Side-chain swaps in a nanobody against a bacterial VOC domain-containing protein

The site on this bacterial VOC domain-containing protein poses a problem of mixed chemistry. Its strands present aromatic and aliphatic side chains beside histidines and glutamates, while its loops, rich in glycine and proline, offer backbone groups that need polar partners. A binder has to cover the nonpolar surface without leaving those groups unsatisfied. All structures and effects described here are unverified model predictions, not measurements.

The target sequence is: MGAHVIHFEVVGKDGPALQSFYSKVFDWTLDTNNPGGYGMYRPGDGEGIAGGIGASQDGGPGHVTFYVHAEDPEATLRRVEAAGGRVLMPLTEIAPETTIALFADPEGHVVGLM

The starting binder, a 121-residue nanobody, is: QVQLQESGGGLVQAGGSLRLSCAASGTTFKIPVMGWYRQAPGKEREFVAAINRVGRTRYADSVKGRFTISRDNAKNTVYLQMNSLKPEDTAVYYCAVEFGGWSGAFSKTYWGQGTQVTVSS

The predicted pose of the binder on its target:
């Protein structure tokens, strides 16, 4: 069975403005009750992919991306390189008990892996 | 294990000021977001203020203009200066730190044990 997309993400400079945009356009309800104000979207019962809309917290430019869950992230990163992609950030603990990696596809699009 | 130590709570008369502090220890990670929540008796915990590593702040509407959040990155410490206190500000104030950095999706929030703030009329 193939790996699943588990989360989409839109990060920009003005989180509240982006959150307002997506909420108005798609009638989303975003849960922003967290210190960073990241707006969590959960699809209704049955269908869709969960995701979030927020602001860059480290001064960076932001991104639009998605995260794939892999049973063996290290093996997946080797497959990425063999297939013409590039590892941008190896598996890295970004919070206690939370590890992600970032890679670029052959055209430079950044994708998350966990 | 991340540990949060709050201090600075207490009893104060309306119109007075308090300064809360919270030091984070037990981690070598840079902490992207630090902040404060509060919970009054019989109410849900509510957001008060947050500040990221580059100094960008967020405030609840109920405290804007009266409270100021700041942080010292070298000490992993966040502060809340609370001025013009009202009886409605009476609550247990909880320190919060959030890891995650580049991604908001997989951030994790750690909470302090809380410090009581009581504002008398």
């Amino acid at each position: 069975m193939g790996a699943h997309v588990i989360h989409f993400e839109v990060v920009g400079k003005d989180g509240p403005a982006l959150q307002s945009f997506y909420s108005k356009v798609f009638d989303w309800t975003l849960d922003t009750n967290n210190p960073g104000g990241y707006g969590m979207y959960r699809p209704g019962d049955g269908e869709g992919i969960a995701g979030g809309i927020g602001a860059s917290q480290d001064g960076g430019p932001g991104h639009v991306t998605f995260y794939v869950h892999a049973e063996d992230p290290e093996a997946t990163l080797r497959r990425v390189e063999a297939a013409g992609g590039r590892v941008l950030m190896p598996l890295t603990e970004i919070a206690p008990e939370t590890t992600i990696a970032l890679f670029a596809d052959p055209e430079g699009h950044v994708v998350g892996l966990m | 294990q991340v540990q949060l130590q709050e201090s600075g709570g207490g009893l104060v008369q309306a119109g007075g000021s308090l300064r809360l502090s919270c030091a984070a220890s037990g981690t070598t990670f840079k902490i992207p977001v630090m902040g404060w929540y509060r919970q009054a008796p019989g109410k849900e915990r509510e957001f008060v203020a947050a500040i990221n590593r580059v100094g960008r702040t967020r405030y609840a509407d109920s405290v804007k203009g009266r409270f100021t959040i700041s942080r010292d990155n070298a000490k992993n410490t966040v502060y809340l200066q609370m001025n013009s206190l009202k009886p409605e500000d009476t609550a247990v104030y909880y320190c919060a730190v959030e890891f995650g950095g580049w991604s908001g999706a997989f951030s994790k929030t750690y909470w302090g044990q809380g410090t009581q703030v009581t504002v008398s009329s």

Numbering is sequential along each chain, with no antibody scheme. In the starting complex, the binder's CDR3 lies across the target's strands, CDR1 meets the stretch from Glu93 to Pro96, and CDR2 faces the target loops around Pro35 and Gln57. Each design is compared with the parent sequence, meaning the best one so far, and every swap is in the binder.

After swapping phenylalanine 29 to tyrosine in CDR1 and phenylalanine 99 to leucine in CDR3, predicted affinity for the target increases. Tyr29 keeps the ring's packing on target residues Glu93 to Pro96 and adds a hydrogen bond to Glu93. Leu99 only grazes target Ala95 and Pro96, which the phenylalanine covered. The new hydroxyl is a plausible source of the gain, but the swaps are not tested separately. Both carry forward into the new parent sequence.

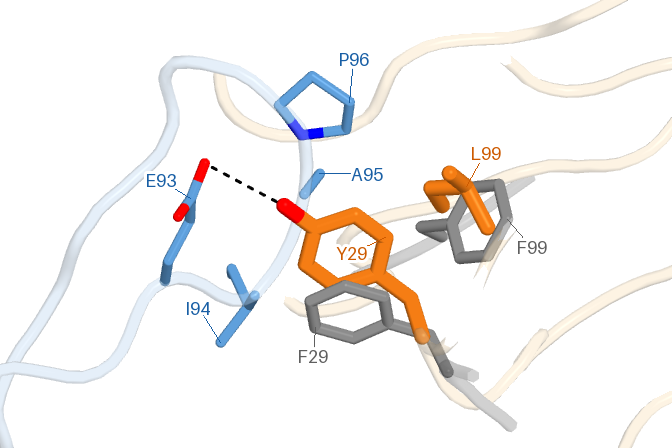
Phenylalanine 29 to tyrosine and phenylalanine 99 to leucine beside target Glu93 to Pro96, with old side chains gray, new ones orange and target residues blue. Each close-up shows one of several predicted models, with close polar atoms joined by dashes; the description keeps to bonds found in a majority of the models.

Glutamate 98 to glutamine with glycine 100 to lysine, both in CDR3, is predicted to be unfavorable for binding. Gln98 stays on target Pro35 and hydrogen-bonds to the Gly36 backbone, while Lys100 packs on target Ile94, which the glycine hardly reached. Despite some gains elsewhere, the binder's Tyr29 loses its packing on target Glu93, Ile94 and Ala95. The lysine may crowd it out, though either swap could be responsible.

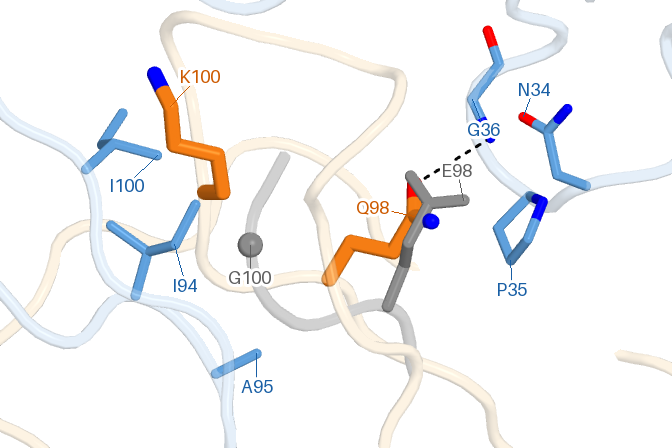
Glutamate 98 to glutamine and glycine 100 to lysine, with target Pro35, Gly36, Ile94 and Ala95.

Modeling suggests that, on swapping serine 103 to isoleucine in CDR3, the binder loses affinity. The serine lightly touches target His7, Glu9 and Tyr38, whereas the isoleucine packs on Tyr67, Ile94 and Ile100 and hydrogen-bonds to Glu9 through its backbone. However, the binder's Trp102 leaves target Leu102, and its Tyr29 leaves target Pro96. The added bulk seems to come at the expense of existing packing.

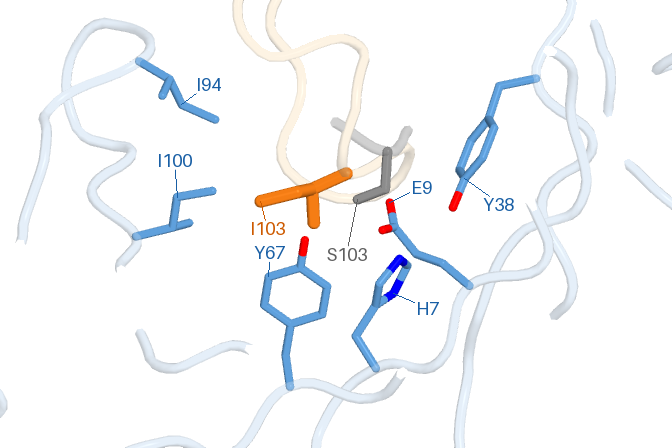
Serine 103 to isoleucine, with target Glu9, Tyr67, Ile94 and Ile100.

Asparagine 52 to lysine in CDR2 can be called neutral for predicted binding. The asparagine hydrogen-bonds to the side chain and backbone of target Gln57. The lysine still packs there but bonds to the target's Ser56 backbone, which may offset those bonds and some packing lost elsewhere. The parent sequence keeps its asparagine.

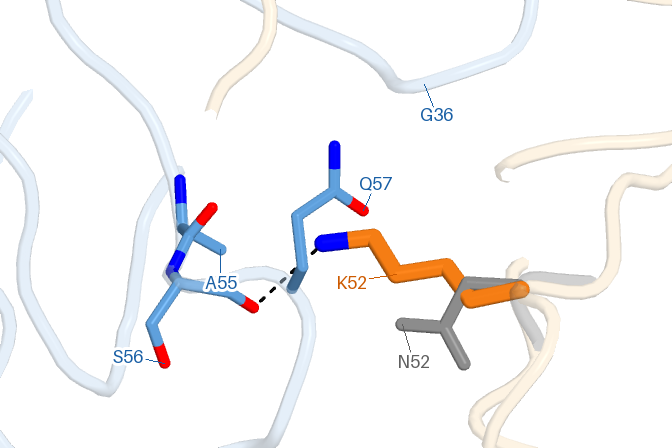
Asparagine 52 to lysine, with target Ser56 and Gln57.

The call for valine 54 to glycine in CDR2 is that predicted binding is down. The valine packs on target Asp58, and glycine makes no lasting contact. The binder's Val33 also loses target Gln57, and its Arg56 loses a hydrogen bond to the target's Lys13 backbone. Removing the side chain probably costs packing and loosens the loop.

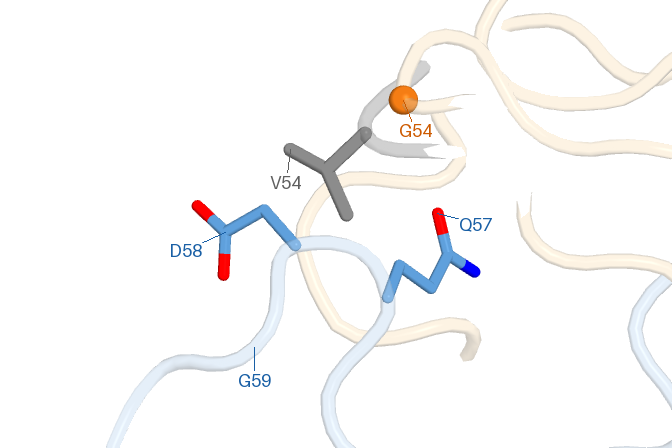
Valine 54 to glycine, with target Gln57, Asp58 and Gly59.

With alanine 50 to proline in CDR2 and lysine 108 to arginine in CDR3, computed binding falls far below that of the parent sequence. Position 50 just brushes target Pro35 either way. Lys108 forms a salt bridge with target Glu97 and a hydrogen bond to the Pro96 backbone, but arginine keeps neither and only skims target Thr98. The binder's Tyr37 and Arg58 also lose contacts with target Asn34 and Gly36. Proline may distort the strand that carries it, so the loss cannot be assigned to the arginine alone.

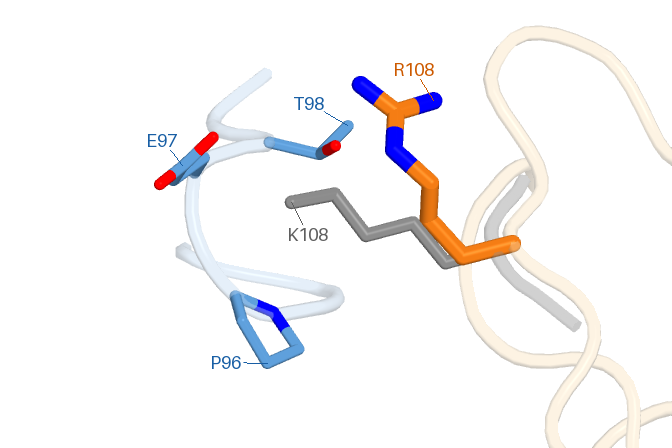
Lysine 108 to arginine, with target Pro96, Glu97 and Thr98.

Following glutamate 98 to proline and serine 103 to tyrosine, expected affinity decreases sharply. The model finds no reliable placement for the binder, so the new contacts are unknown. Proline restricts the backbone where Glu98 rested on target Pro35, and tyrosine puts a large ring where a serine sat near target Glu9. Either could upset CDR3.

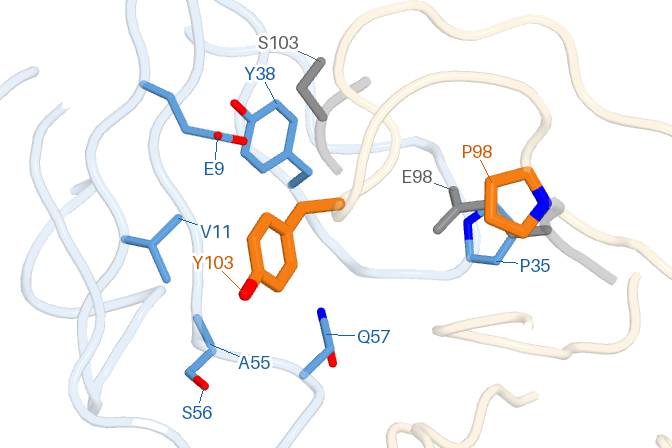
Serine 103 to tyrosine and glutamate 98 to proline, with target Glu9, Pro35 and Tyr38.

Serine 103 to aspartate with lysine 108 to leucine is unfavorable in the model. The binder shifts, and Asp103 hydrogen-bonds to target Ser56 but lies near the like charge of target Asp58. Leu108 trades the lysine's salt bridge and hydrogen bond for packing on target Ile94 and Thr98, and the binder's Tyr29 loses much of its packing. Both charge repulsion and the missing salt bridge may contribute.

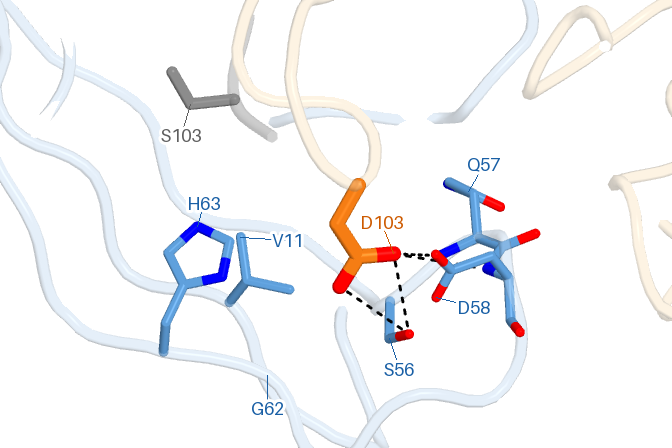
Serine 103 to aspartate near target Ser56, Gln57 and Asp58, with the old binder laid onto the new pose.

Modeling suggests that swapping arginine 58 to leucine in CDR2 costs the binder a great deal of affinity. The arginine hydrogen-bonds to the backbone of target Pro35 and packs on Gly36. Leucine has no side-chain donor to offer that loop, and the complex can no longer be modeled with confidence.

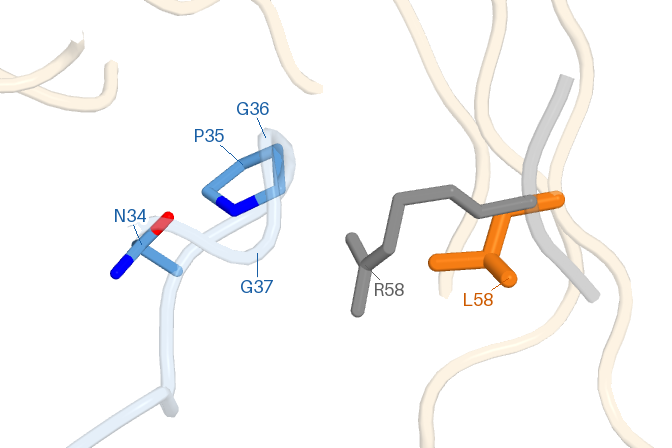
Arginine 58 to leucine, with the target loop from Asn34 to Gly37.

Arginine 58 to serine counts as a loss for predicted binding, though a less severe one. The binder still docks, and its Val54 picks up target Gly59, but Ser58 has no persistent contact. Serine is polar yet probably too short to reach the target's Pro35 backbone.

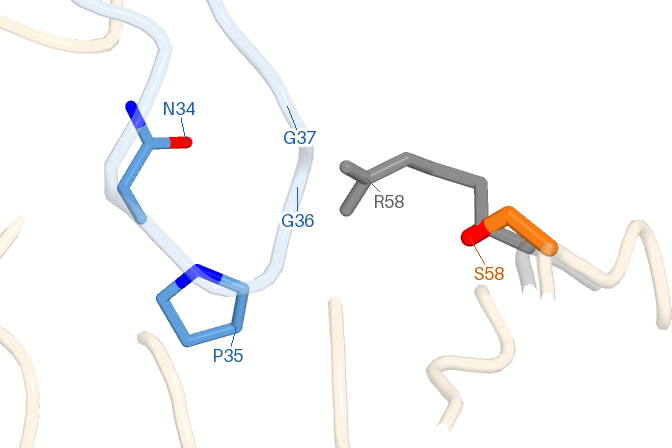
Arginine 58 to serine, with target Pro35 and Gly36.

For alanine 50 to phenylalanine with glutamate 98 to leucine, the call is that computed binding is far down. Both original residues lie at target Pro35, the alanine only lightly, and no trustworthy pose emerges for the new pair. A large ring may not fit there, or the site may need a polar residue at binder position 98. This design cannot separate the two.

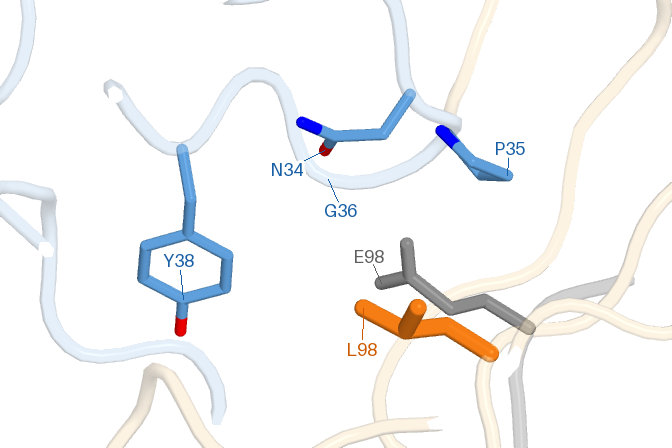
Glutamate 98 to leucine, with target Asn34, Pro35, Gly36 and Tyr38.

With arginine 58 to methionine and phenylalanine 106 to valine in CDR3, predicted binding is far below the parent sequence. Methionine is long but cannot donate the arginine's hydrogen bond, and valine removes a ring that packs on target His7, Tyr67 and Met114. The docking is too uncertain to show which matters, although leucine at position 58 caused a similar loss unaided.

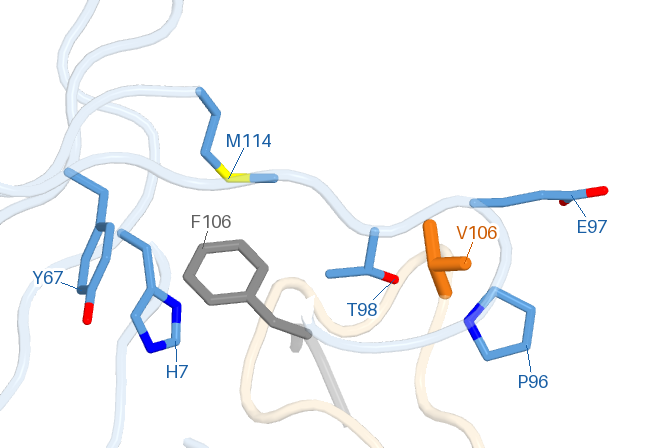
Phenylalanine 106 to valine near target His7, Tyr67 and Met114, with the variant laid onto the earlier design's pose.

Following arginine 58 to tyrosine, modeled affinity decreases steeply, and the binder has no dependable pose. Tyrosine can donate a hydrogen bond, but its rigid, uncharged ring presumably cannot reproduce the arginine's fit against target Pro35 and Gly36.

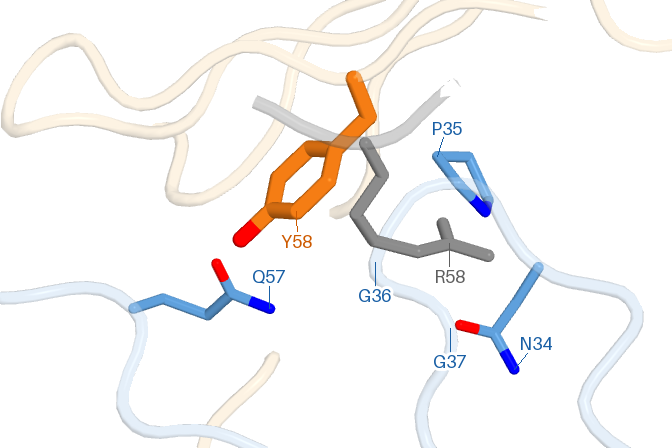
Arginine 58 to tyrosine, with target Pro35, Gly36 and Gln57.

Phenylalanine 106 to threonine has essentially no predicted effect on binding. The ring's contacts with target His7, Tyr67 and Met114 give way to packing on Ile94, Thr98 and Ile100. This neighboring patch apparently compensates, which also points toward the methionine as the main liability in the methionine and valine design. The swap is not carried forward.

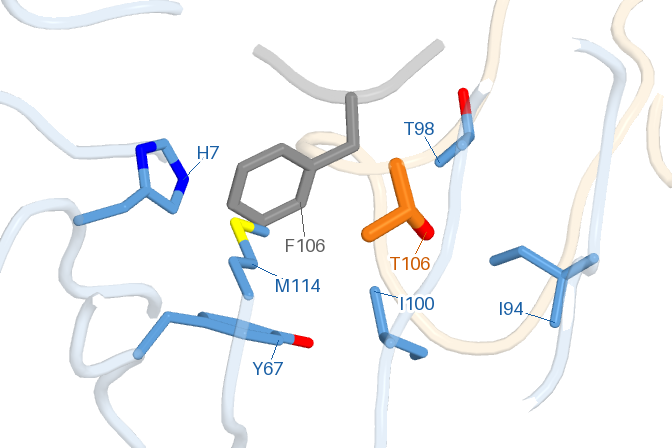
Phenylalanine 106 to threonine, with target His7, Tyr67, Ile94, Thr98, Ile100 and Met114.

Modeling suggests that, on swapping arginine 58 to phenylalanine, the binder loses much of its affinity. Again no placement is convincing. Together with the other swaps here, this implies that the target's Pro35 loop favors arginine's long reach and polar tip, and tolerates a small residue better than a bulky, uncharged one.

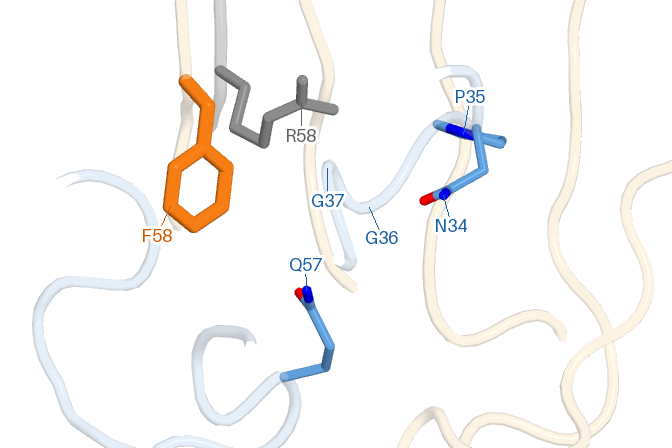
Arginine 58 to phenylalanine, with target Pro35, Gly36 and Gln57.

Threonine 109 to isoleucine in CDR3 can be called neutral for expected binding. Both branched side chains pack on target Pro35, and isoleucine also reaches Asn34. The binder's Lys108 gains target Ala95, while its Arg56 loses the bond to target Lys13. These changes seem to cancel, and the parent sequence stands.

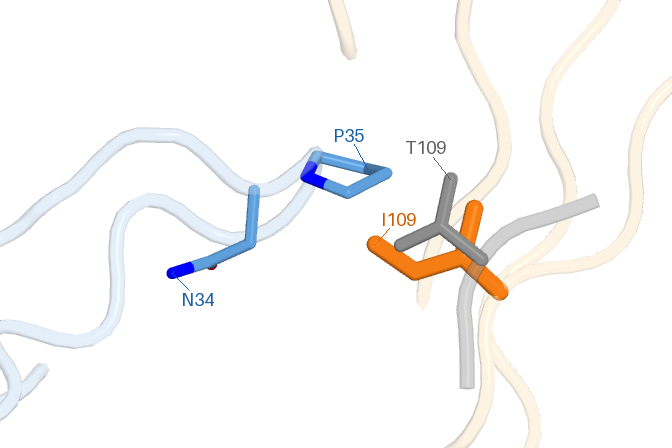
Threonine 109 to isoleucine, with target Asn34 and Pro35.

The call for proline 32 to asparagine in CDR1 is that predicted binding is up by a large margin. The proline has no stable contact, whereas the asparagine's amide can pair with polar groups and hydrogen-bonds to target Gln57. The binder's Val33 and Asn52 give up some contact with Gln57, but its Arg56, Trp102 and Ala105 gain packing on target Asp58, Val110 and Tyr67, respectively. The new bond, perhaps helped by a less constrained loop, appears to reseat the binder more snugly. This swap is kept.

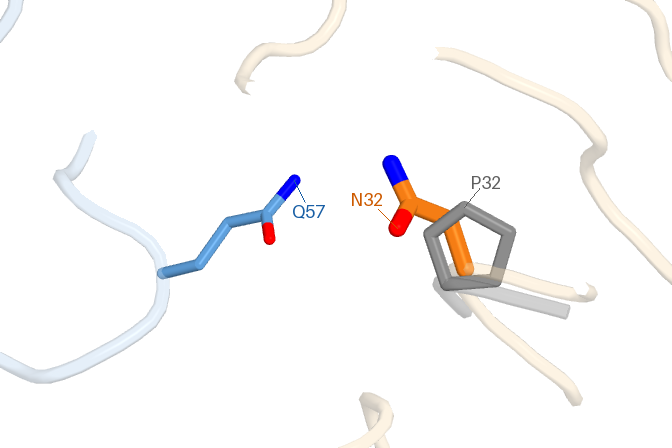
Proline 32 to asparagine, with target Gln57.

The best design combines phenylalanine 29 to tyrosine, proline 32 to asparagine and phenylalanine 99 to leucine. Its interface is modeled with confidence, and it is predicted to bind far better than the starting nanobody.

Its sequence is: QVQLQESGGGLVQAGGSLRLSCAASGTTYKINVMGWYRQAPGKEREFVAAINRVGRTRYADSVKGRFTISRDNAKNTVYLQMNSLKPEDTAVYYCAVELGGWSGAFSKTYWGQGTQVTVSS

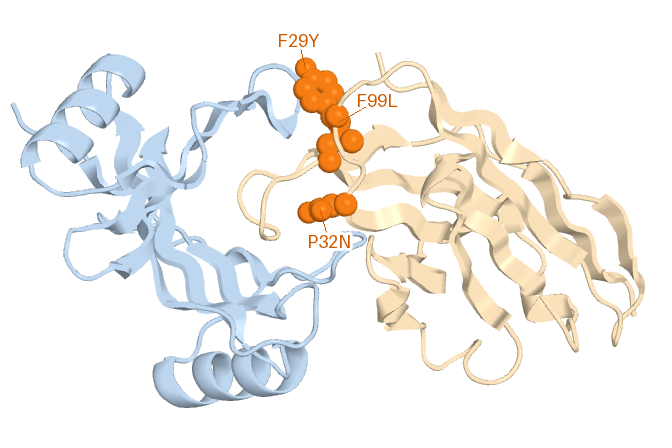
The whole final complex, with the target pale blue, the binder pale orange and the side chains that differ from the start as orange spheres.

Overall, the predictions favor a binder that packs around the target's prolines and supplies hydrogen-bond partners beside them. Arg58 is the binder's clearest requirement, holding the target's Pro35 backbone while Val33, Tyr37, Ala50, Glu98 and Thr109 surround that proline. Target Gln57 favors an asparagine at binder position 32. Tyrosine at binder position 29 suits the target's Glu93 to Pro96 stretch, although its benefit is seen only together with Leu99. On the target's strands, the binder's Trp102, never swapped, covers His63, Leu102 and Val110, and its small, polar Ser103 bonds to Glu9 in the best design.

The model tolerates lysine at binder position 52, threonine at 106 and isoleucine at 109, without gain. It disfavors every tested replacement of Arg58, especially bulky uncharged ones, as well as glycine at 54 and isoleucine at 103. Swaps at 50, 98, 100 and 108, and tyrosine or aspartate at 103, appear only in unfavorable pairs, so they warrant caution, but their individual effects remain unresolved.